# Editing a minibinder against an AHSA1-like N-terminal domain

The target is an Activator of Hsp90 ATPase AHSA1-like N-terminal domain-containing protein from flowering plants (Mesangiospermae), and the binder is a 76-residue minibinder.

Target sequence: MATEAEDAEKQSSYTYWVREARDDAAPLPVPKKLTADDISKQSQANPNSLGSVWNQAGTWEERNLNTWASNRIKELLGSLGTLEFSSGNANISEVSKCSGDAFLVTVRNKKRVGYTYELTLKFKGEWLVKEEKKKIKGHLDIPEFSFGELDELQMEARLNDDKDLTAEEKMRIKKDLRSFLIPIRGKLVEFEQELKNR

Starting binder: SLLSRLMGEVEGIQSDMRELMRKGEVKPRSIKNLPEKFRGVLNKAKGDPEVFEILKNVILDFLEMVLKKYFVDINN

The two are predicted to dock like this:
Amino acid sequence: MATEAEDAEKQSSYTYWVREARDDAAPLPVPKKLTADDISKQSQANPNSLGSVWNQAGTWEERNLNTWASNRIKELLGSLGTLEFSSGNANISEVSKCSGDAFLVTVRNKKRVGYTYELTLKFKGEWLVKEEKKKIKGHLDIPEFSFGELDELQMEARLNDDKDLTAEEKMRIKKDLRSFLIPIRGKLVEFEQELKNR
Amino acid sequence: SLLSRLMGEVEGIQSDMRELMRKGEVKPRSIKNLPEKFRGVLNKAKGDPEVFEILKNVILDFLEMVLKKYFVDINN
Repeated sequence: MATEAEDAEKQSSYTYWVREARDDAAPLPVPKKLTADDISKQSQANPNSLGSVWNQAGTWEERNLNTWASNRIKELLGSLGTLEFSSGNANISEVSKCSGDAFLVTVRNKKRVGYTYELTLKFKGEWLVKEEKKKIKGHLDIPEFSFGELDELQMEARLNDDKDLTAEEKMRIKKDLRSFLIPIRGKLVEFEQELKNR
Repeated sequence: SLLSRLMGEVEGIQSDMRELMRKGEVKPRSIKNLPEKFRGVLNKAKGDPEVFEILKNVILDFLEMVLKKYFVDINN
């Protein structure tokens, strides 16, 4: 490494050229001189950052927001009230799966956020089936979504213990449950706004 | 030269990432591991501050380009 450094200086025109080609890049941070000891100490922080070689110069930082974000998604979806249908009602009893990540990245003093989550919600409700009120429980599965994907959010309902239901009855109940998609999307839009304003 | 060799490694990583982007296979979590792919190259330059700074800025320019596509800017 040491002897090749002198030749790299004569090739600095490449860097000069690349830097000019990216005029919209963030301002160049003040260079930080690193010792070998500083670089070796950062090996433990590596999954979510470029290590201390970037951090002290303020050129790249990552902040994991998953604890706040997952808790906030659960709070928002847990605040949904009961939905009424023509032949029944239901509410969300629990967010049983909230799998994913949210994180803030700061590069050259410009902050950006991103997230990806997959959700499973438990529901419980009552429907009029064969002229009797029947308690029905199940899940709402929401596949992975990120910024820009809420308008096309997908959701599938799964019913527990449905052996006593005809195919037509299951279809009607699942159709009623799809009406949860609108208020769920609304809460996730609130989540996106809160993440963007942190 | 050291710069030429290490720039070749950087360009290889960039090419692999551009291919994933073209295929639509990139999510925000994909970017979490991207700085780590470049860390090995930067470590090889750590004894040469001028090469290190050159590579660092080339990498940061690329990472910002990717972030602009998959993340949302915040200024507040």

All structures and binding outcomes described here are computed predictions, not measurements.

The site combines exposed tryptophans, target W54 and W60, with a strand surface bearing F103, V105 and V107, bordered by R108 and R112. The binder's second and third helices cover this area, with binder D61 and E64 forming salt bridges to the arginines. In the binder's tail, V72 and I74 make backbone hydrogen bonds with target V113 and K111.

Each round edits the current lead, the best design so far, which at first is the starting binder.

## Round 1: P28F + L67K

Compared with the current lead, the binder carrying P28F + L67K shows a large loss of predicted affinity. Binder L67, in the third helix, rests on target W60, V105 and V107. Lysine loses W60 and, although it hydrogen-bonds to the target backbone, brings its positive charge close to target R112. In the second helix, F28 adds target F103 and T116 to the proline's contacts as the pose shifts. The misplaced charge is a plausible cause, though the edits are not separated. Neither is kept.

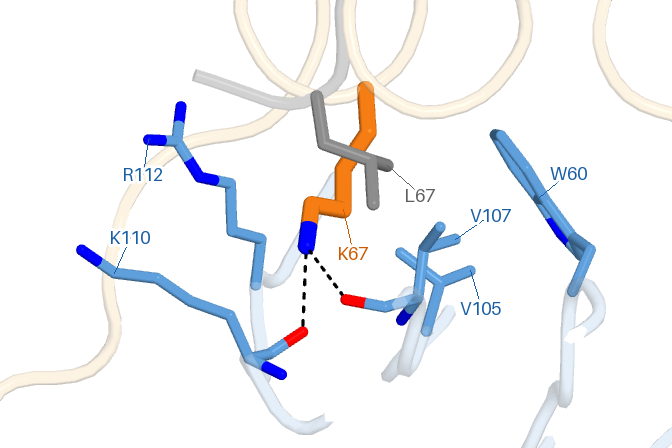
L67K beside target W60, V105, V107, K110 and R112, with the old side chain gray, the new one orange and target residues blue. Throughout, dashed lines are the polar contacts of just the one model drawn; the description keeps to bonds found in a majority of the models.

## Round 2: P28Y + M65F

P28Y + M65F makes an about equivalent binder in the prediction. The pose differs, with binder Y28 lying on target F103 and T116 where proline met G114 and Y115. Binder position 65 makes no lasting contact with either side chain. An aromatic ring thus seems tolerable at 28, adding to the suspicion of L67K. The lead stands.

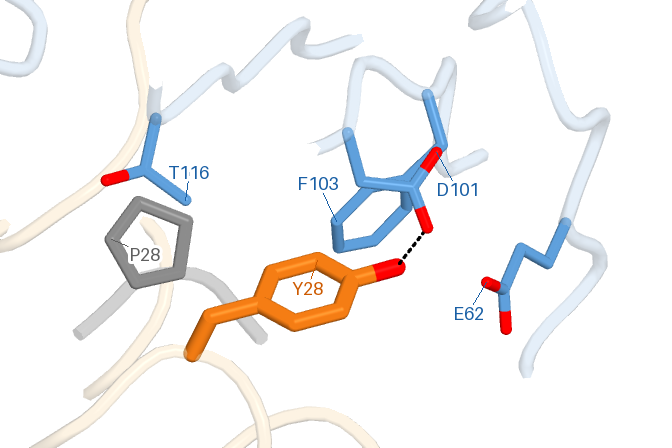
P28Y near target E62, D101, F103 and T116, with the old binder overlaid on the new pose.

## Round 3: K32M + E36D

Engineered into the current lead, K32M + E36D tightens predicted binding. Both positions lie in the second helix. Binder K32 packs against target F103 alone, whereas methionine also reaches W60, E62 and V105. Binder E36 only grazes target N46, and D36 has no stable partner. The likely benefit is a flexible, uncharged chain covering a largely nonpolar patch, although the pose also shifts. Both edits are carried forward.

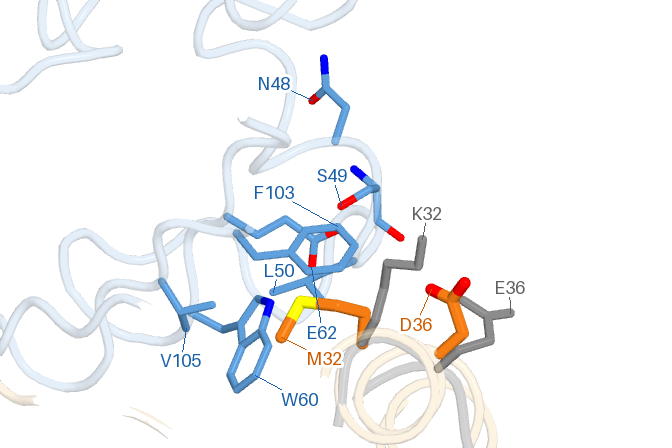
K32M + E36D with target W60, E62, F103 and V105 among the residues drawn.

## Round 4: D36V + K68D

D36V + K68D is predicted to be an affinity-neutral change. Binder position 36 remains out of steady contact. In the third helix, D68 replaces a like-charge encounter with target R112 by a salt bridge. This looks favorable, but an exposed ion pair competes with water and may earn little; binder L67 also loses target V107. The lead is unchanged.

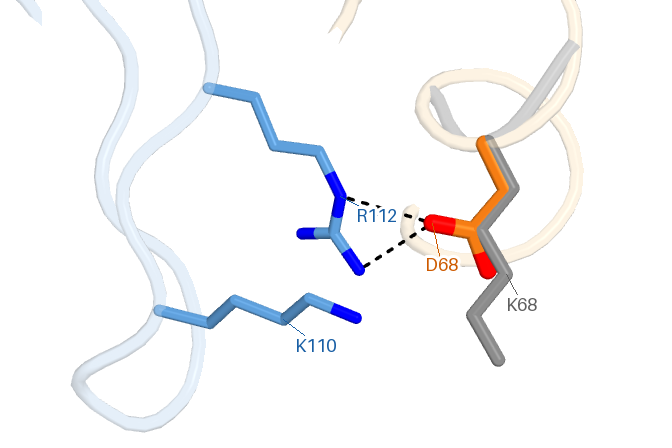
K68D near target K110 and R112, with the old binder overlaid on the new pose.

## Round 5: I31Y + M32L

The binder bearing I31Y + M32L is predicted to underperform the current lead by a wide margin. Binder position 31 only brushes target W60 before and after. Binder L32 keeps target E62 and F103 but loses W60 and V105, and the shifted pose breaks the bridge from binder E64 to target R112. Branched leucine may lack methionine's reach, though the bulky tyrosine could also be responsible. Both edits are dropped.

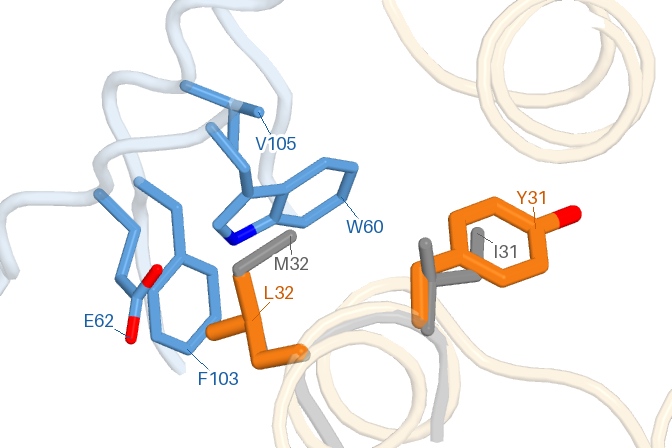
I31Y + M32L near target W60, E62, F103 and V105, with the old binder overlaid on the new pose.

## Round 6: L60W + F71L

Should the binder carry L60W + F71L, its predicted affinity falls sharply. In the third helix, the new tryptophan trades target T59 and R108 for W54, W60 and V107. In the tail, binder F71 spans target F103, V105, R112, V113 and G114, and leucine no longer reaches G114. Crowding at 60 and poorer coverage at 71 are both possible explanations. The lead stays.

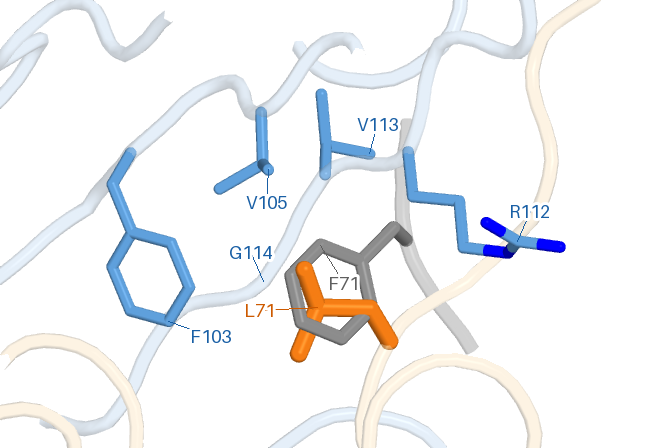
F71L against target F103, V105, R112, V113 and G114.

## Round 7: R39L + N75Q

Against the current lead, the binder carrying R39L + N75Q shows essentially no change in predicted affinity. Binder R39, in the second helix, has no steady partner, while leucine finds target W17. In the tail, Q75 gives up the asparagine's faint contact with target K110. These peripheral changes apparently matter little, and neither is adopted.

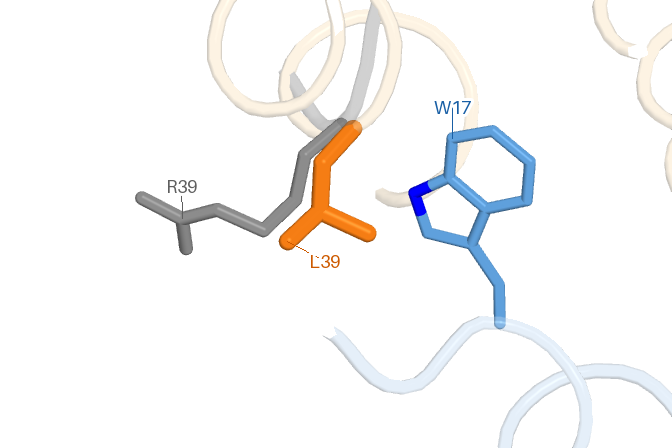
R39L near target W17, with the old binder overlaid on the new pose.

## Round 8: L34M + P35L

Relative to the current lead, L34M + P35L makes a better predicted binder. Binder position 34 stays clear of the target. At 35, leucine keeps the proline's contact with target W60 and adds E62. The pose shifts so that binder F38 and R39 also meet W60, while M32 and L67 leave it. Replacing proline restores a backbone hydrogen-bond donor and may let the second helix settle around the tryptophan, though M34 could contribute indirectly. Both edits join the lead.

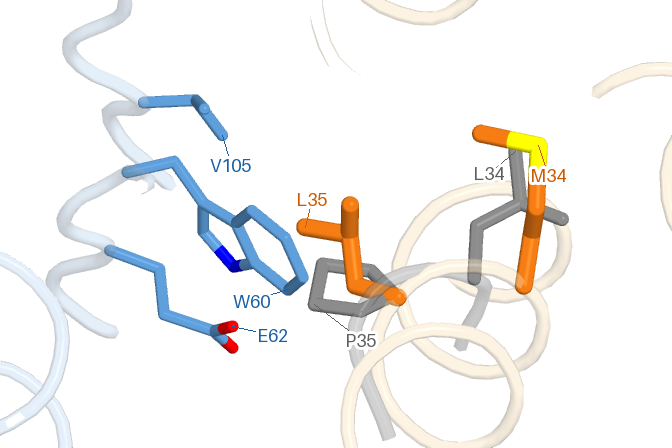
L34M + P35L near target W60, E62 and V105, with the old binder overlaid on the new pose.

## Round 9: R39K + F71M

Introduced into the current lead, R39K + F71M loosens predicted binding. Binder R39 now lies against target W54 and W60 and forms a salt bridge with E62; lysine retains all of this. Binder M71, like the earlier leucine, loses target G114. The repetition suggests that a flat aromatic ring suits this strand surface better than an aliphatic chain, although neither edit at 71 is tested alone. The pair is set aside.

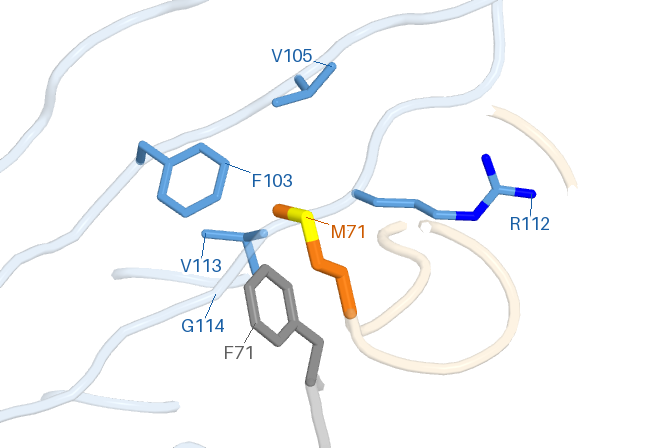
F71M against target F103, V105, R112, V113 and G114.

## Round 10: L35M + N43E

In the modelled complex, L35M + N43E is roughly affinity-neutral. Binder M35 holds target W60 and E62 and extends to V105, while E43 forfeits the asparagine's glancing contact with target W54. Either nonpolar chain seems adequate at 35. The lead is retained.

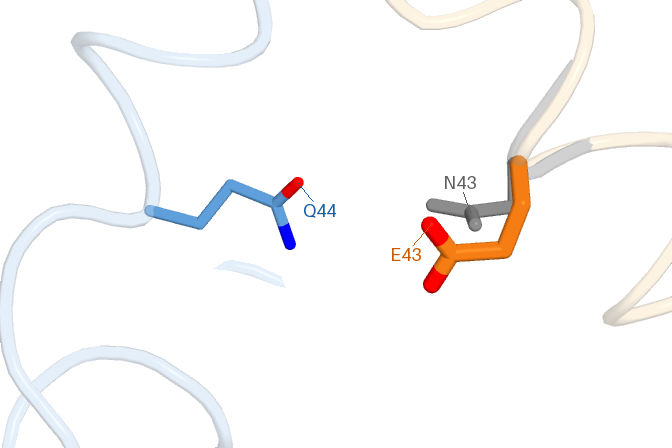
N43E near target Q44, with the old binder overlaid on the new pose.

## Round 11: K27L + L67Q

The binder bearing K27L + L67Q falls far behind the current lead in predicted binding. No reliable pose emerges, so its new contacts are unknown. In the lead, binder K27, just before the second helix, forms a salt bridge with target E144, and binder L67 sits on target V105. Leucine cannot make that bridge, and glutamine is a polar substitute at a nonpolar contact. Either loss could matter, and both edits are discarded.

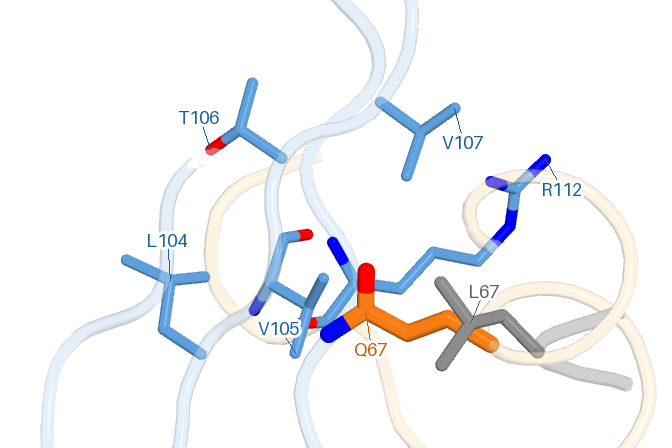
L67Q near target V105, V107 and R112, with the variant overlaid on the earlier design's pose.

## Round 12: N57Y + D73Q

If the binder carries N57Y + D73Q, its predicted affinity holds steady. Position 57, in the third helix, only skims target R108 with either residue. In the tail, Q73 exchanges the aspartate's salt bridge with target R112 for packing against K110 and R112. The bridge appears replaceable, but the lead does not change.

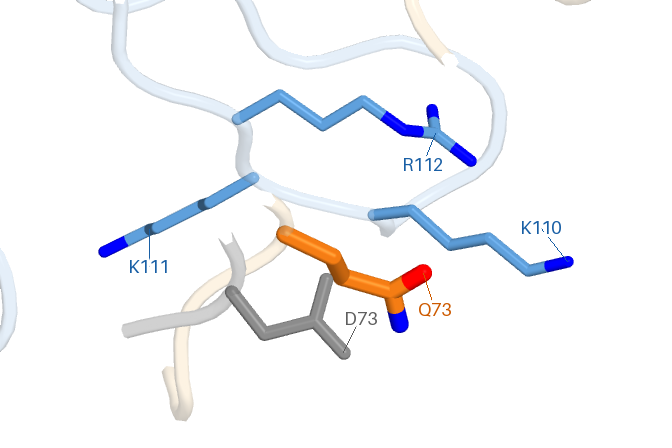
D73Q beside target K110, K111 and R112.

## Round 13: R39A + N57Q

Compared with the current lead, the binder carrying R39A + N57Q shows about the same predicted affinity. Binder A39 still touches target W54 and W60 but cannot pair with E62, while the longer Q57 gains a hydrogen bond to target R108. These effects may cancel, or both may be small. Tolerance of alanine at 39 points further toward F71M as the trouble in round 9. Neither edit is kept.

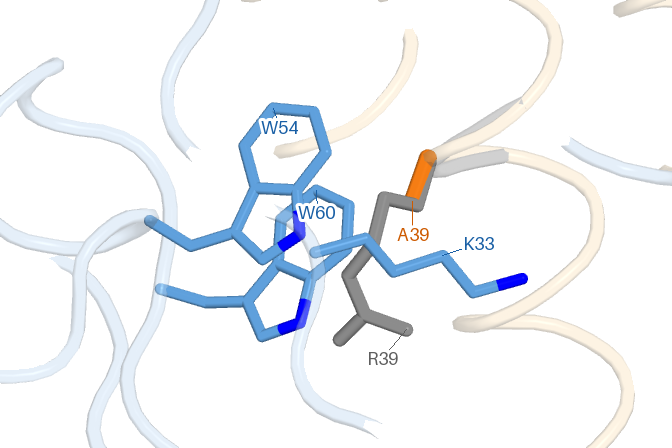
R39A near target K33, W54 and W60, with the old binder overlaid on the new pose.

## Round 14: L60Q + K68E

L60Q + K68E yields a binder predicted to be equivalent to the current lead. Binder L60 packs against target T59, W60, V107 and R108. Glutamine loses W60 but hydrogen-bonds to R108 and to the backbone of target G58 and T59, perhaps repaying the lost packing. Binder E68 removes the like charge near target R112 yet hardly contacts it. The lead stands.

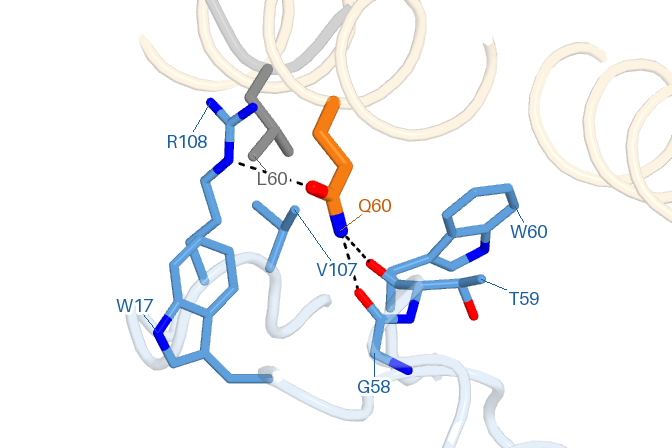
L60Q with target G58, T59, W60, V107 and R108 among the residues drawn.

## Round 15: E64S + K68I

Built into the current lead, E64S + K68I preserves predicted binding. Binder S64 gives up the glutamate's salt bridges with target R108 and R112, while I68 removes the positive charge near R112 and makes little contact. Lost attraction and relieved repulsion may offset each other, or these charges may simply contribute little. The edits are not adopted.

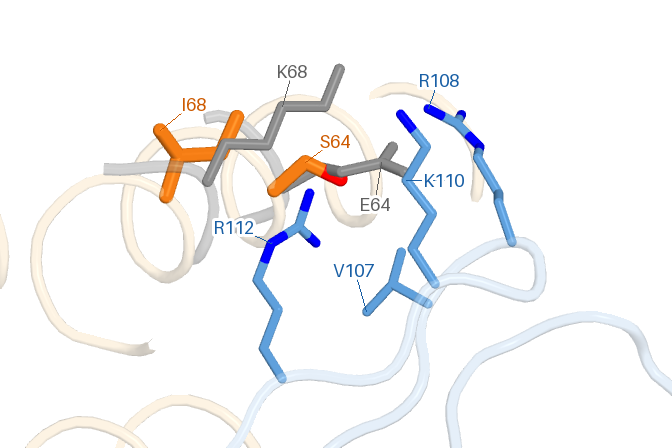
E64S + K68I near target V107, R108, K110 and R112, with the old binder overlaid on the new pose.

## The best design

The best design is the lead from round 8, carrying K32M + L34M + P35L + E36D. It is predicted to bind far better than the starting binder, with a confidently modelled interface.

Final binder: SLLSRLMGEVEGIQSDMRELMRKGEVKPRSIMNMLDKFRGVLNKAKGDPEVFEILKNVILDFLEMVLKKYFVDINN

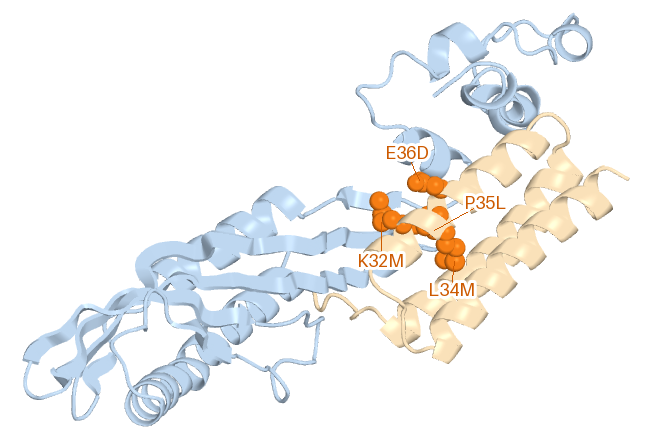
The whole final complex, with the target pale blue, the binder pale orange and side chains that differ from the start as orange spheres.

## What this target wants

The predictions favor nonpolar coverage of target W60, F103 and V105. On the binder, that means methionine at 32, leucine or methionine at 35, leucine at 67 and phenylalanine at 71, though each preference is inferred from paired edits. Binder F38, L42, I59 and L63 also surround target W60, and V72 and I74 pair with the target backbone, but these positions are never varied.

Charges around the edge appear more negotiable. Binder positions 39, 64, 68 and 73 accept substitutions with little predicted effect, and position 60 accepts a glutamine that finds hydrogen-bond partners. The bridge from binder K27 to target E144 is prudent to keep.

The changes to avoid are those found in the poorer predicted binders: lysine or glutamine at 67, an aliphatic residue at 71, tryptophan at 60, leucine at 27, and tyrosine at 31 together with leucine at 32.